# Side-chain replacements in a nanobody directed at YtcD

The target was YtcD, a putative bacterial transcriptional regulator of the helix-turn-helix type. The site combined helical surfaces with adjoining strands, presenting both acidic and basic side chains to a nanobody binder. All structures and effects described here were predicted by computation, and none was measured in the laboratory.

Target sequence: MRPSREMEGYPHAEVYECLTDILKCKWTLEILDAISRGICRPGQLGRALPGLTPKVLQERVRKLERYGILQRIAYPTIPPHVEYRFTPRGERLAELLQTIRQFAEQWDKQNADSGTDHL

Starting nanobody: QVQLQESGGGLVQAGGSLRLSCAASGSTLSDYSAGWYRQAPGKEREFVAAISRRGVTIYADSVKGRFTISRDNAKNTVYLQMNSLKPEDTAVYYCAVGPYIGNPPDYWGQGTQVTVSS

Structure prediction before any mutation:
Amino acid sequence: MRPSREMEGYPHAEVYECLTDILKCKWTLEILDAISRGICRPGQLGRALPGLTPKVLQERVRKLERYGILQRIAYPTIPPHVEYRFTPRGERLAELLQTIRQFAEQWDKQNADSGTDHL
Amino acid sequence: QVQLQESGGGLVQAGGSLRLSCAASGSTLSDYSAGWYRQAPGKEREFVAAISRRGVTIYADSVKGRFTISRDNAKNTVYLQMNSLKPEDTAVYYCAVGPYIGNPPDYWGQGTQVTVSS
Repeated sequence: MRPSREMEGYPHAEVYECLTDILKCKWTLEILDAISRGICRPGQLGRALPGLTPKVLQERVRKLERYGILQRIAYPTIPPHVEYRFTPRGERLAELLQTIRQFAEQWDKQNADSGTDHL
Repeated sequence: QVQLQESGGGLVQAGGSLRLSCAASGSTLSDYSAGWYRQAPGKEREFVAAISRRGVTIYADSVKGRFTISRDNAKNTVYLQMNSLKPEDTAVYYCAVGPYIGNPPDYWGQGTQVTVSS
């Protein structure tokens, strides 16, 4: 993965590029959250996330595999099926994303509490 | 070799509370993420809550705000505090542990029945 211009030469640029990719894309966040809840097969993900196309799903999970966040497990069954699992690195990242989600929820709650209707 | 023993299940009126406990033996729970799952008759087992080794919690949307997962590593025990119980919460509740609950757990308990009467 080529780092963006903003990250060239910056320490740990690869991990910051990975985080940027994940945080800026709602489908990537939604996919990782679903996998955190045990929804790990492509068909299951498509049903759980209305509007997610198979092309976008494949594109996102392939990038997450390249980052070492997810691993693809192909079972030699008939018919064959595929699951996505977190790697050890991915587990640590998924935990971080849950903390970020909690922060975002508190941010929204504080805005709702502060944004009193003035009518 | 981790063995898990759930307790604290039972019959409770809607709106009531229960606290489930999951005691571990054979290994130290501090090395694991832990979670609770439930299975109602005729339904698939579903995720309820998880707590990481570092104390980060995840909840199913259906229980968020009503249930609280916690761990006491000194007692080698995980808890599920269930408040504002509804008949829909009726199920067998299972404790499970693994490196990260988002992946399939390594070890499961035998389950404890929770019944919420209307």

Residues are numbered sequentially along each chain, without an antibody scheme. In the starting model, the binder's second complementarity-determining region (CDR2) lay along the target helix bearing R92, E95 and Q98, while CDR3 reached target S36, R85, F86 and E91. Each variant was made from, and compared with, the best design so far, called the parent.

## R54K, G102L and N103I

Combining R54K in CDR2 with G102L and N103I in CDR3 had a strongly negative predicted effect. In the parent, R54 formed a salt bridge with target E95, G102 grazed target I35 and S36, and N103 hydrogen-bonded to target E91 and the F86 backbone. Isoleucine cannot make those side-chain bonds, but the variant could not be placed reliably and no single cause was isolated.

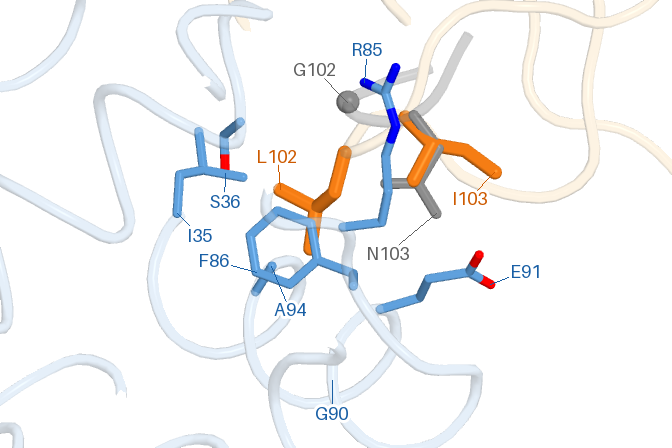
G102L and N103I overlaid on the parent's pose, with old side chains gray, new ones orange and target residues, including I35, F86 and E91, blue. Each close-up shows one of several predicted models, with close polar atoms joined by dashes; the text goes by what most predictions agree on, which may be fewer bonds.

## N103V

N103V alone was predicted to bind far worse. Valine removed the amide that had bonded to target F86 and E91, and no dependable binding mode remained. This parent may have needed those bonds, or the loop may have tolerated a β-branched residue poorly.

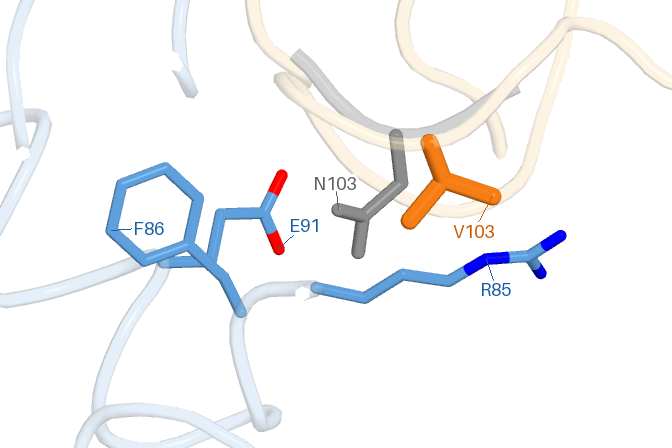
N103V beside target R85, F86 and E91.

## V56I, I58W and Y100W

The variant carrying V56I and I58W in CDR2 and Y100W in CDR3 came out ahead in the prediction and became the parent. I56 kept valine's contact with target E95 and added Q98. Where I58 had rested against target Q98 alone, W58 also covered S36, A94 and E95, spanning two helices. W100 retained target E91 and gained P88, giving up tyrosine's hydrogen bond to S36 and its contacts with F86 and A94.

Nearby, binder T57 gained a backbone hydrogen bond to target Q98 and binder I101 settled against target S36, while binder N103 lost its bond to the target F86 backbone. Broader packing by larger side chains plausibly explained the gain, although their separate contributions were unresolved.

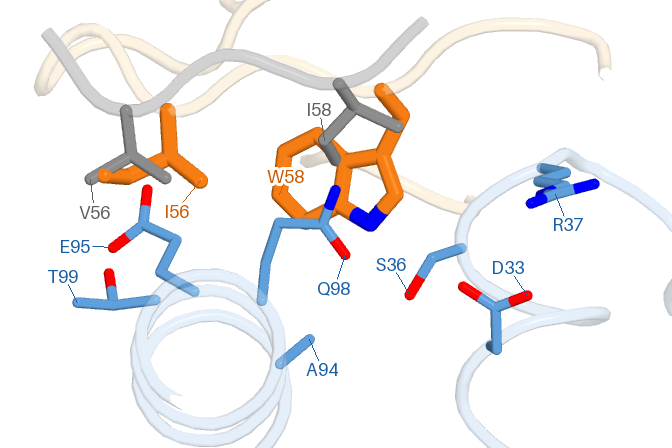
I58W and V56I with target residues including S36, A94, E95 and Q98.

## N103F

N103F in CDR3 was predicted to stabilize the complex and was carried forward. Asparagine had by now been left resting against target R85, and phenylalanine only brushed target Q71, I73, R85 and F86. The clearer change was at binder W100, which gained packing against target F86 and T87 and a hydrogen bond to the F86 backbone.

The benefit therefore seemed indirect, arising from better seating of the loop. Valine may have fared differently because of its shape, or because it was introduced when asparagine still supplied the bond to target F86.

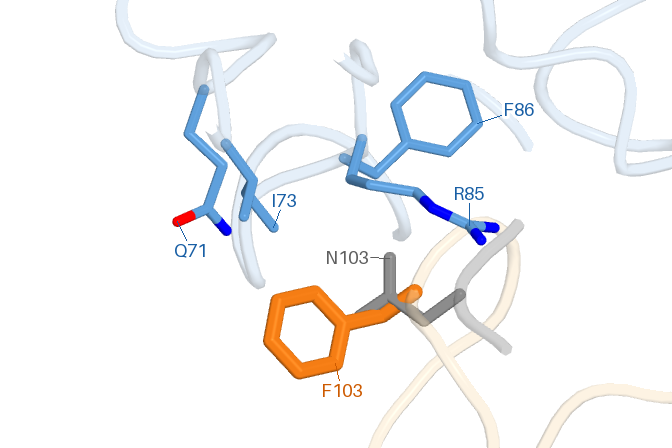
N103F near target Q71, I73, R85 and F86.

## R54H, W100I and I101Y

Together, R54H, W100I and I101Y were expected to hurt severely. In the new parent, R54 formed salt bridges with both E91 and E95 of the target, which a shorter, mostly neutral histidine would struggle to maintain. Isoleucine at 100 lacked the ring NH suited to bonding with target F86, and tyrosine added bulk where I101 met target S36 and E91. The resulting structure was too uncertain to distinguish these explanations.

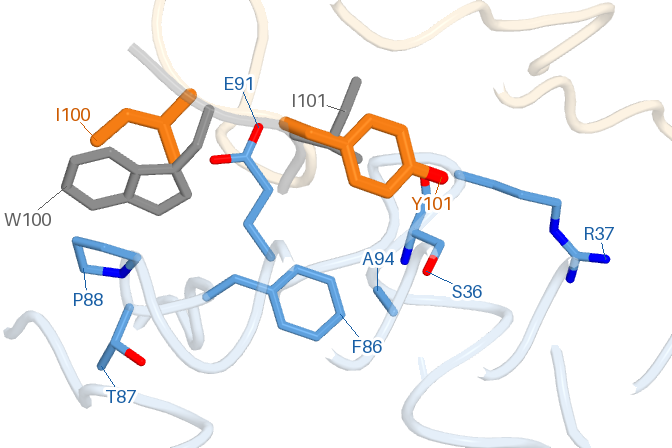
I101Y and W100I with target S36, F86, P88 and E91.

## R54H, G102D and P104G

Pairing R54H with the CDR3 replacements G102D and P104G left the variant far behind in the prediction, without a reliable pose. Besides the arginine's salt bridges, the parent had a backbone-to-backbone hydrogen bond from G102 to target F86, and P104 lay against target R85. Aspartate may have crowded this close approach, while glycine would have loosened a loop that proline had restrained.

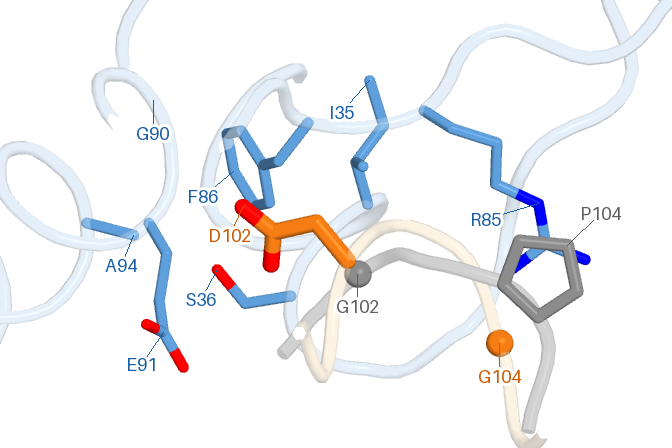
G102D and P104G superimposed on the parent's pose, near target R85, F86 and E91.

## S33F, I101Y and G102A

S33F in CDR1, together with I101Y and G102A, was predicted to destabilize the complex greatly. Binder S33 had only skimmed target E91, whereas I101 made a backbone hydrogen bond to it and G102 bonded to target F86. Every replacement added volume, so crowding was plausible, although no trustworthy structure emerged to confirm it.

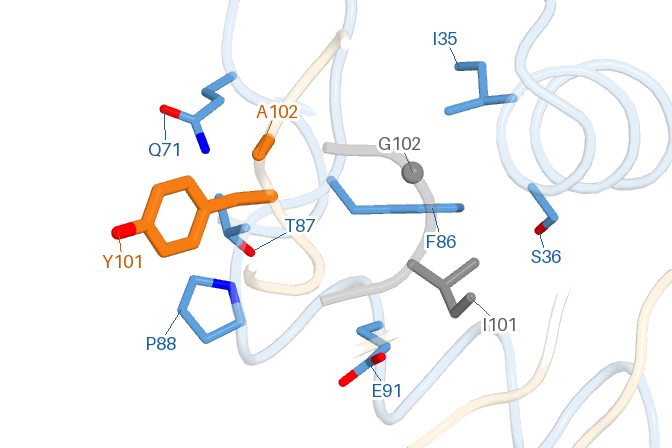
I101Y and G102A laid over the parent's pose, with target S36, F86 and E91.

## S52P, I56K and I101P

The predicted effect of S52P and I56K in CDR2 with I101P in CDR3 was strongly negative, and the variant's placement was uncertain. Binder S52 had hydrogen-bonded to target E95, and the I101 backbone to target E91. Proline has neither a hydroxyl nor a backbone NH to offer these carboxylates. Lysine might also have packed less neatly than I56 against target E95 and Q98.

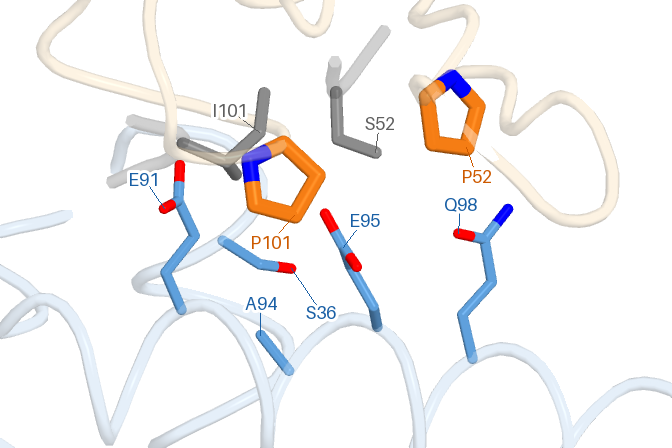
I101P and S52P with target S36, E91 and E95.

## G102W

On its own, G102W was expected to hurt greatly. Glycine had brought the CDR3 backbone close enough to bond with that of target F86, and with tryptophan no convincing arrangement was found. The likeliest reading was that this approach left no room for a large side chain.

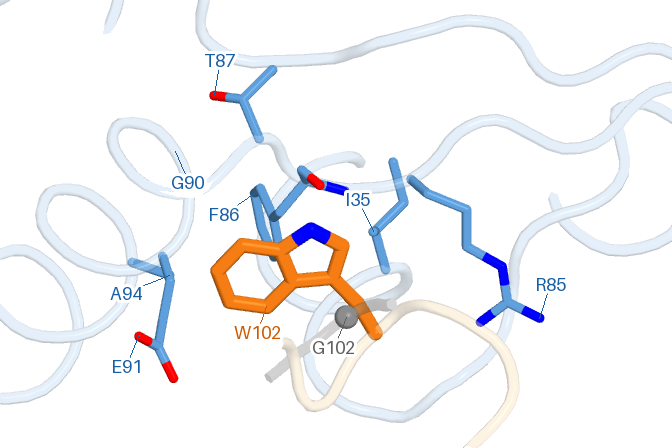
G102W overlaid on the parent's pose, among target I35, F86, G90 and E91.

## R54F

The single replacement R54F was predicted to bind far worse. Phenylalanine removed a possible repulsion from target R92, but also the charge that paired with target E91 and E95, and the complex became poorly defined. The salt bridges apparently outweighed the cost of the neighbouring positive charge.

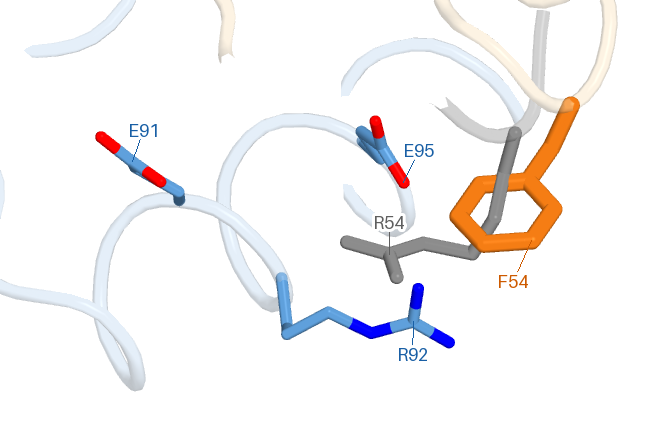
R54F beside target E91, R92 and E95.

## R54Y, W100Y and P104V

With R54Y, W100Y and P104V, the variant came out far behind in the prediction. Tyrosine at 54 could not reproduce the salt bridges, while the other replacements altered residues resting on the target from R85 to E91. No new contacts could be assigned with confidence. Since Y100 had been accommodated in the starting design, its return was not necessarily responsible.

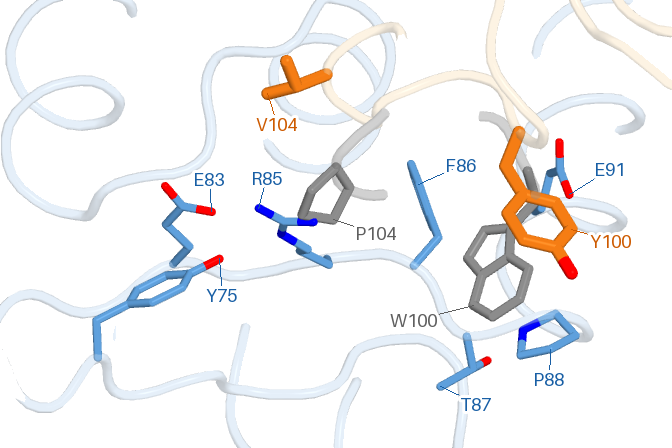
W100Y and P104V with target R85, F86, P88 and E91.

## R54Y, T57V and I101L

A large destabilization was predicted for R54Y combined with T57V and I101L, and no credible pose was obtained. Binder T57 and I101 had bonded to target Q98 and E91, respectively, through backbone atoms that valine and leucine retain. Loss of the arginine's charge was thus the simplest explanation, though it was not isolated here.

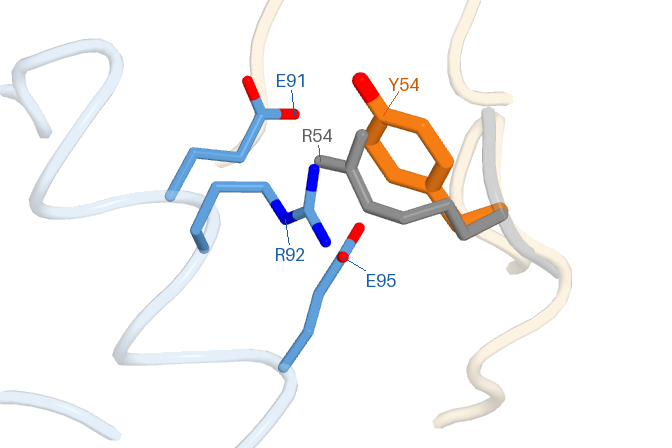
R54Y near target E91, R92 and E95.

## Y59M

The predicted effect of Y59M in CDR2 was essentially neutral, and the parent was retained. Tyrosine and methionine each made only glancing contact with target R37, suggesting that this side chain contributed little to the interface.

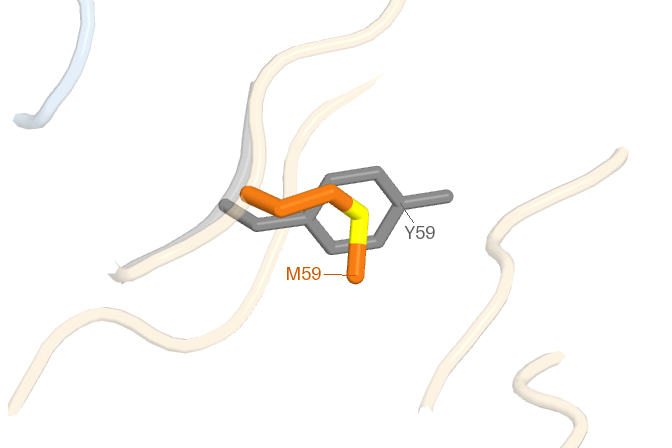
Y59M, with no target residue near enough to be drawn.

## R54Y, W58I and W100Y

R54Y with the reversions W58I and W100Y was predicted to bind much worse, leaving the geometry unresolved. In the parent, W58 hydrogen-bonded to target S36 and W100 to the target F86 backbone, and both packed broadly. Removing both indole rings along with the R54 salt bridges probably weakened the hold of both loops.

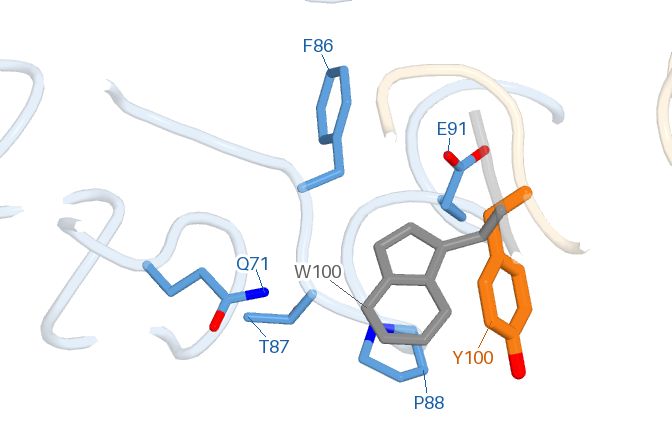
W100Y with target F86, T87, P88 and E91.

## I56R, Y59F and F103Y

I56R, Y59F and F103Y were jointly expected to hurt severely. Arginine put a long, charged chain where I56 had fitted against target E95 and Q98, while the other replacements removed or added a hydroxyl at lightly contacting positions. Those contacts did not readily explain so large a loss, and the variant gave no reliable structure.

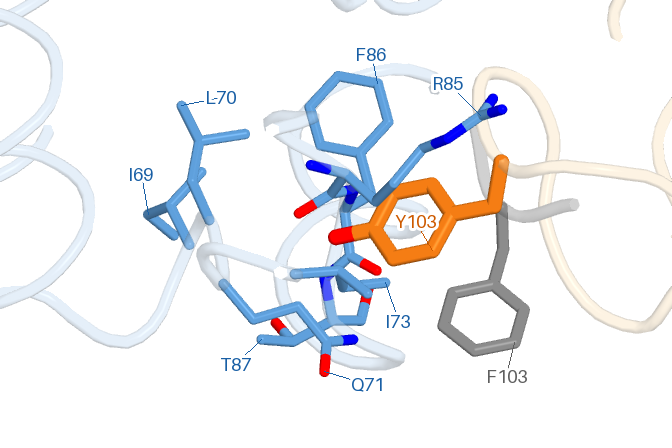
F103Y superimposed on the parent's pose, near target Q71, I73, R85 and F86.

## W58L

W58L alone fell far behind in the prediction. Tryptophan had hydrogen-bonded to target S36 while covering A94, E95 and Q98, whereas the leucine variant could not be positioned with confidence. Hydrophobicity alone appeared insufficient in this parent, pointing to the indole's breadth, its NH group or both.

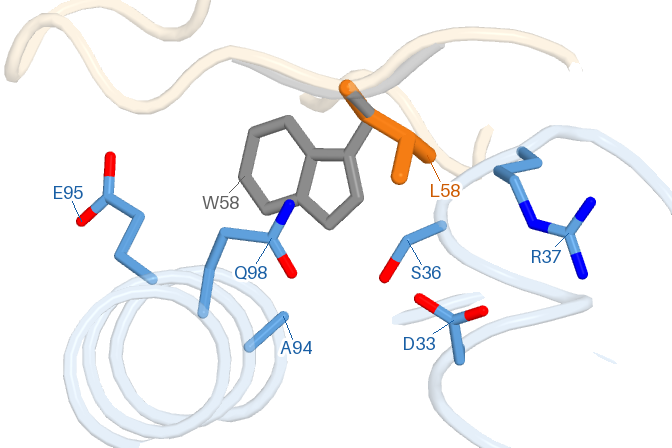
W58L laid over the parent's pose, with target S36, A94, E95 and Q98.

## S52D, Y59M and P104T

The combination of S52D, Y59M and P104T had a large negative predicted effect and no well-defined binding mode. Aspartate placed a negative charge where S52 had bonded to target E95, and threonine replaced the proline ring against target R85. Because Y59M alone had been neutral, the other two replacements were the likelier causes.

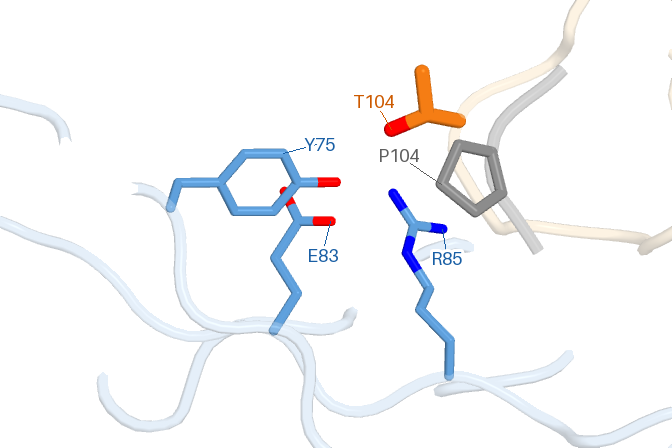
P104T overlaid on the parent's pose, beside target Y75, E83 and R85.

## S52Y, W100N and F103Y

Far worse binding was predicted for S52Y with W100N and F103Y. Tyrosine may have been too large for serine's place against target E95, and asparagine too small to cover target F86, T87, P88 and E91 as W100 had. The pose was uncertain, and the role of the added hydroxyl at 103 could not be separated.

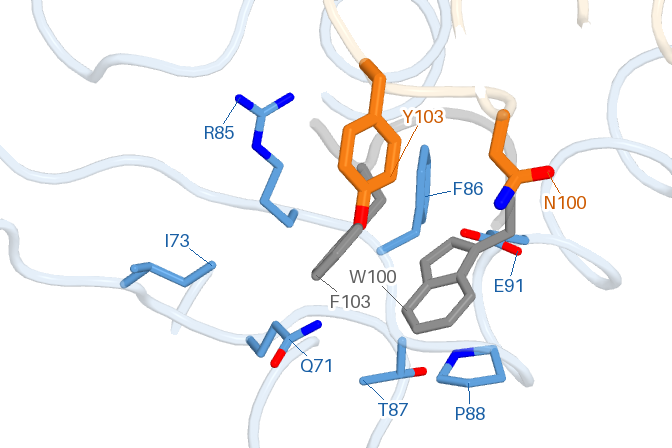
W100N and F103Y with target Q71, R85, F86 and P88.

## P104K

P104K in CDR3 was predicted to destabilize the complex greatly. Proline had rested against target R85, whereas lysine brought a positive charge close to it. The hydrogen bond from binder W58 to target S36 also disappeared, suggesting that local repulsion or a more flexible loop disturbed the wider interface.

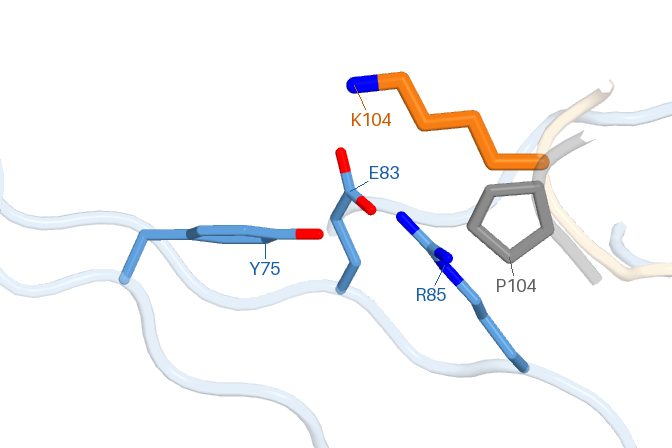
P104K near target Y75, E83 and R85.

## The design carrying V56I, I58W, Y100W and N103F

The best design overall carried V56I, I58W, Y100W and N103F. It was predicted to bind far better than the starting nanobody, with moderate confidence in the modelled interface.

Final nanobody: QVQLQESGGGLVQAGGSLRLSCAASGSTLSDYSAGWYRQAPGKEREFVAAISRRGITWYADSVKGRFTISRDNAKNTVYLQMNSLKPEDTAVYYCAVGPWIGFPPDYWGQGTQVTVSS

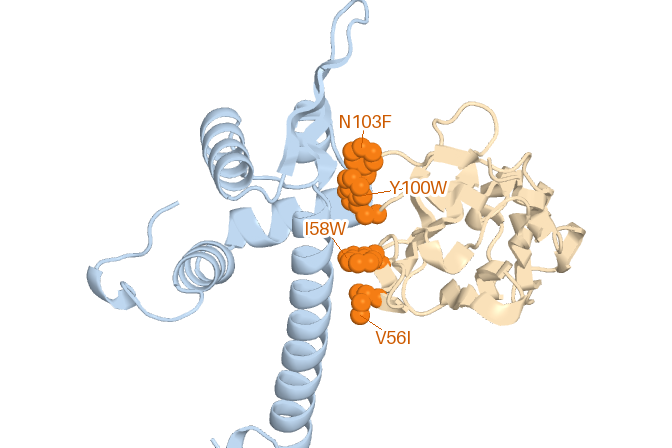
The whole final complex, with the target pale blue, the binder pale orange and side chains that differ from the start as orange spheres.

## What the predictions favoured at this site

In CDR2, the predictions favoured a positive arginine at 54 to pair with target E91 and E95, and a broad, hydrogen-bonding tryptophan at 58 to span target S36 and the helix bearing Q98. Single replacements supported both preferences. A small hydroxyl at 52 and an aliphatic side chain at 56 also suited the model, although these were only varied in combinations. In the framework, binder F47 packed against target R37, and binder D61 and K64 formed salt bridges with target R37 and E105, respectively.

In CDR3, the favoured arrangement had tryptophan at 100 and glycine at 102 bonding to the target F86 backbone, isoleucine at 101 against target S36 and E91, and proline at 104 against target R85. Phenylalanine at 103 appeared to support this arrangement while making little contact itself.

The predictions argued most directly against an uncharged aromatic residue at binder position 54, a smaller aliphatic residue at 58, bulk at 102, valine at 103 in the starting background, and positive charge at 104. Overall, they favoured broader packing that preserved the pairing with the target's glutamates and the close approach to its F86 backbone.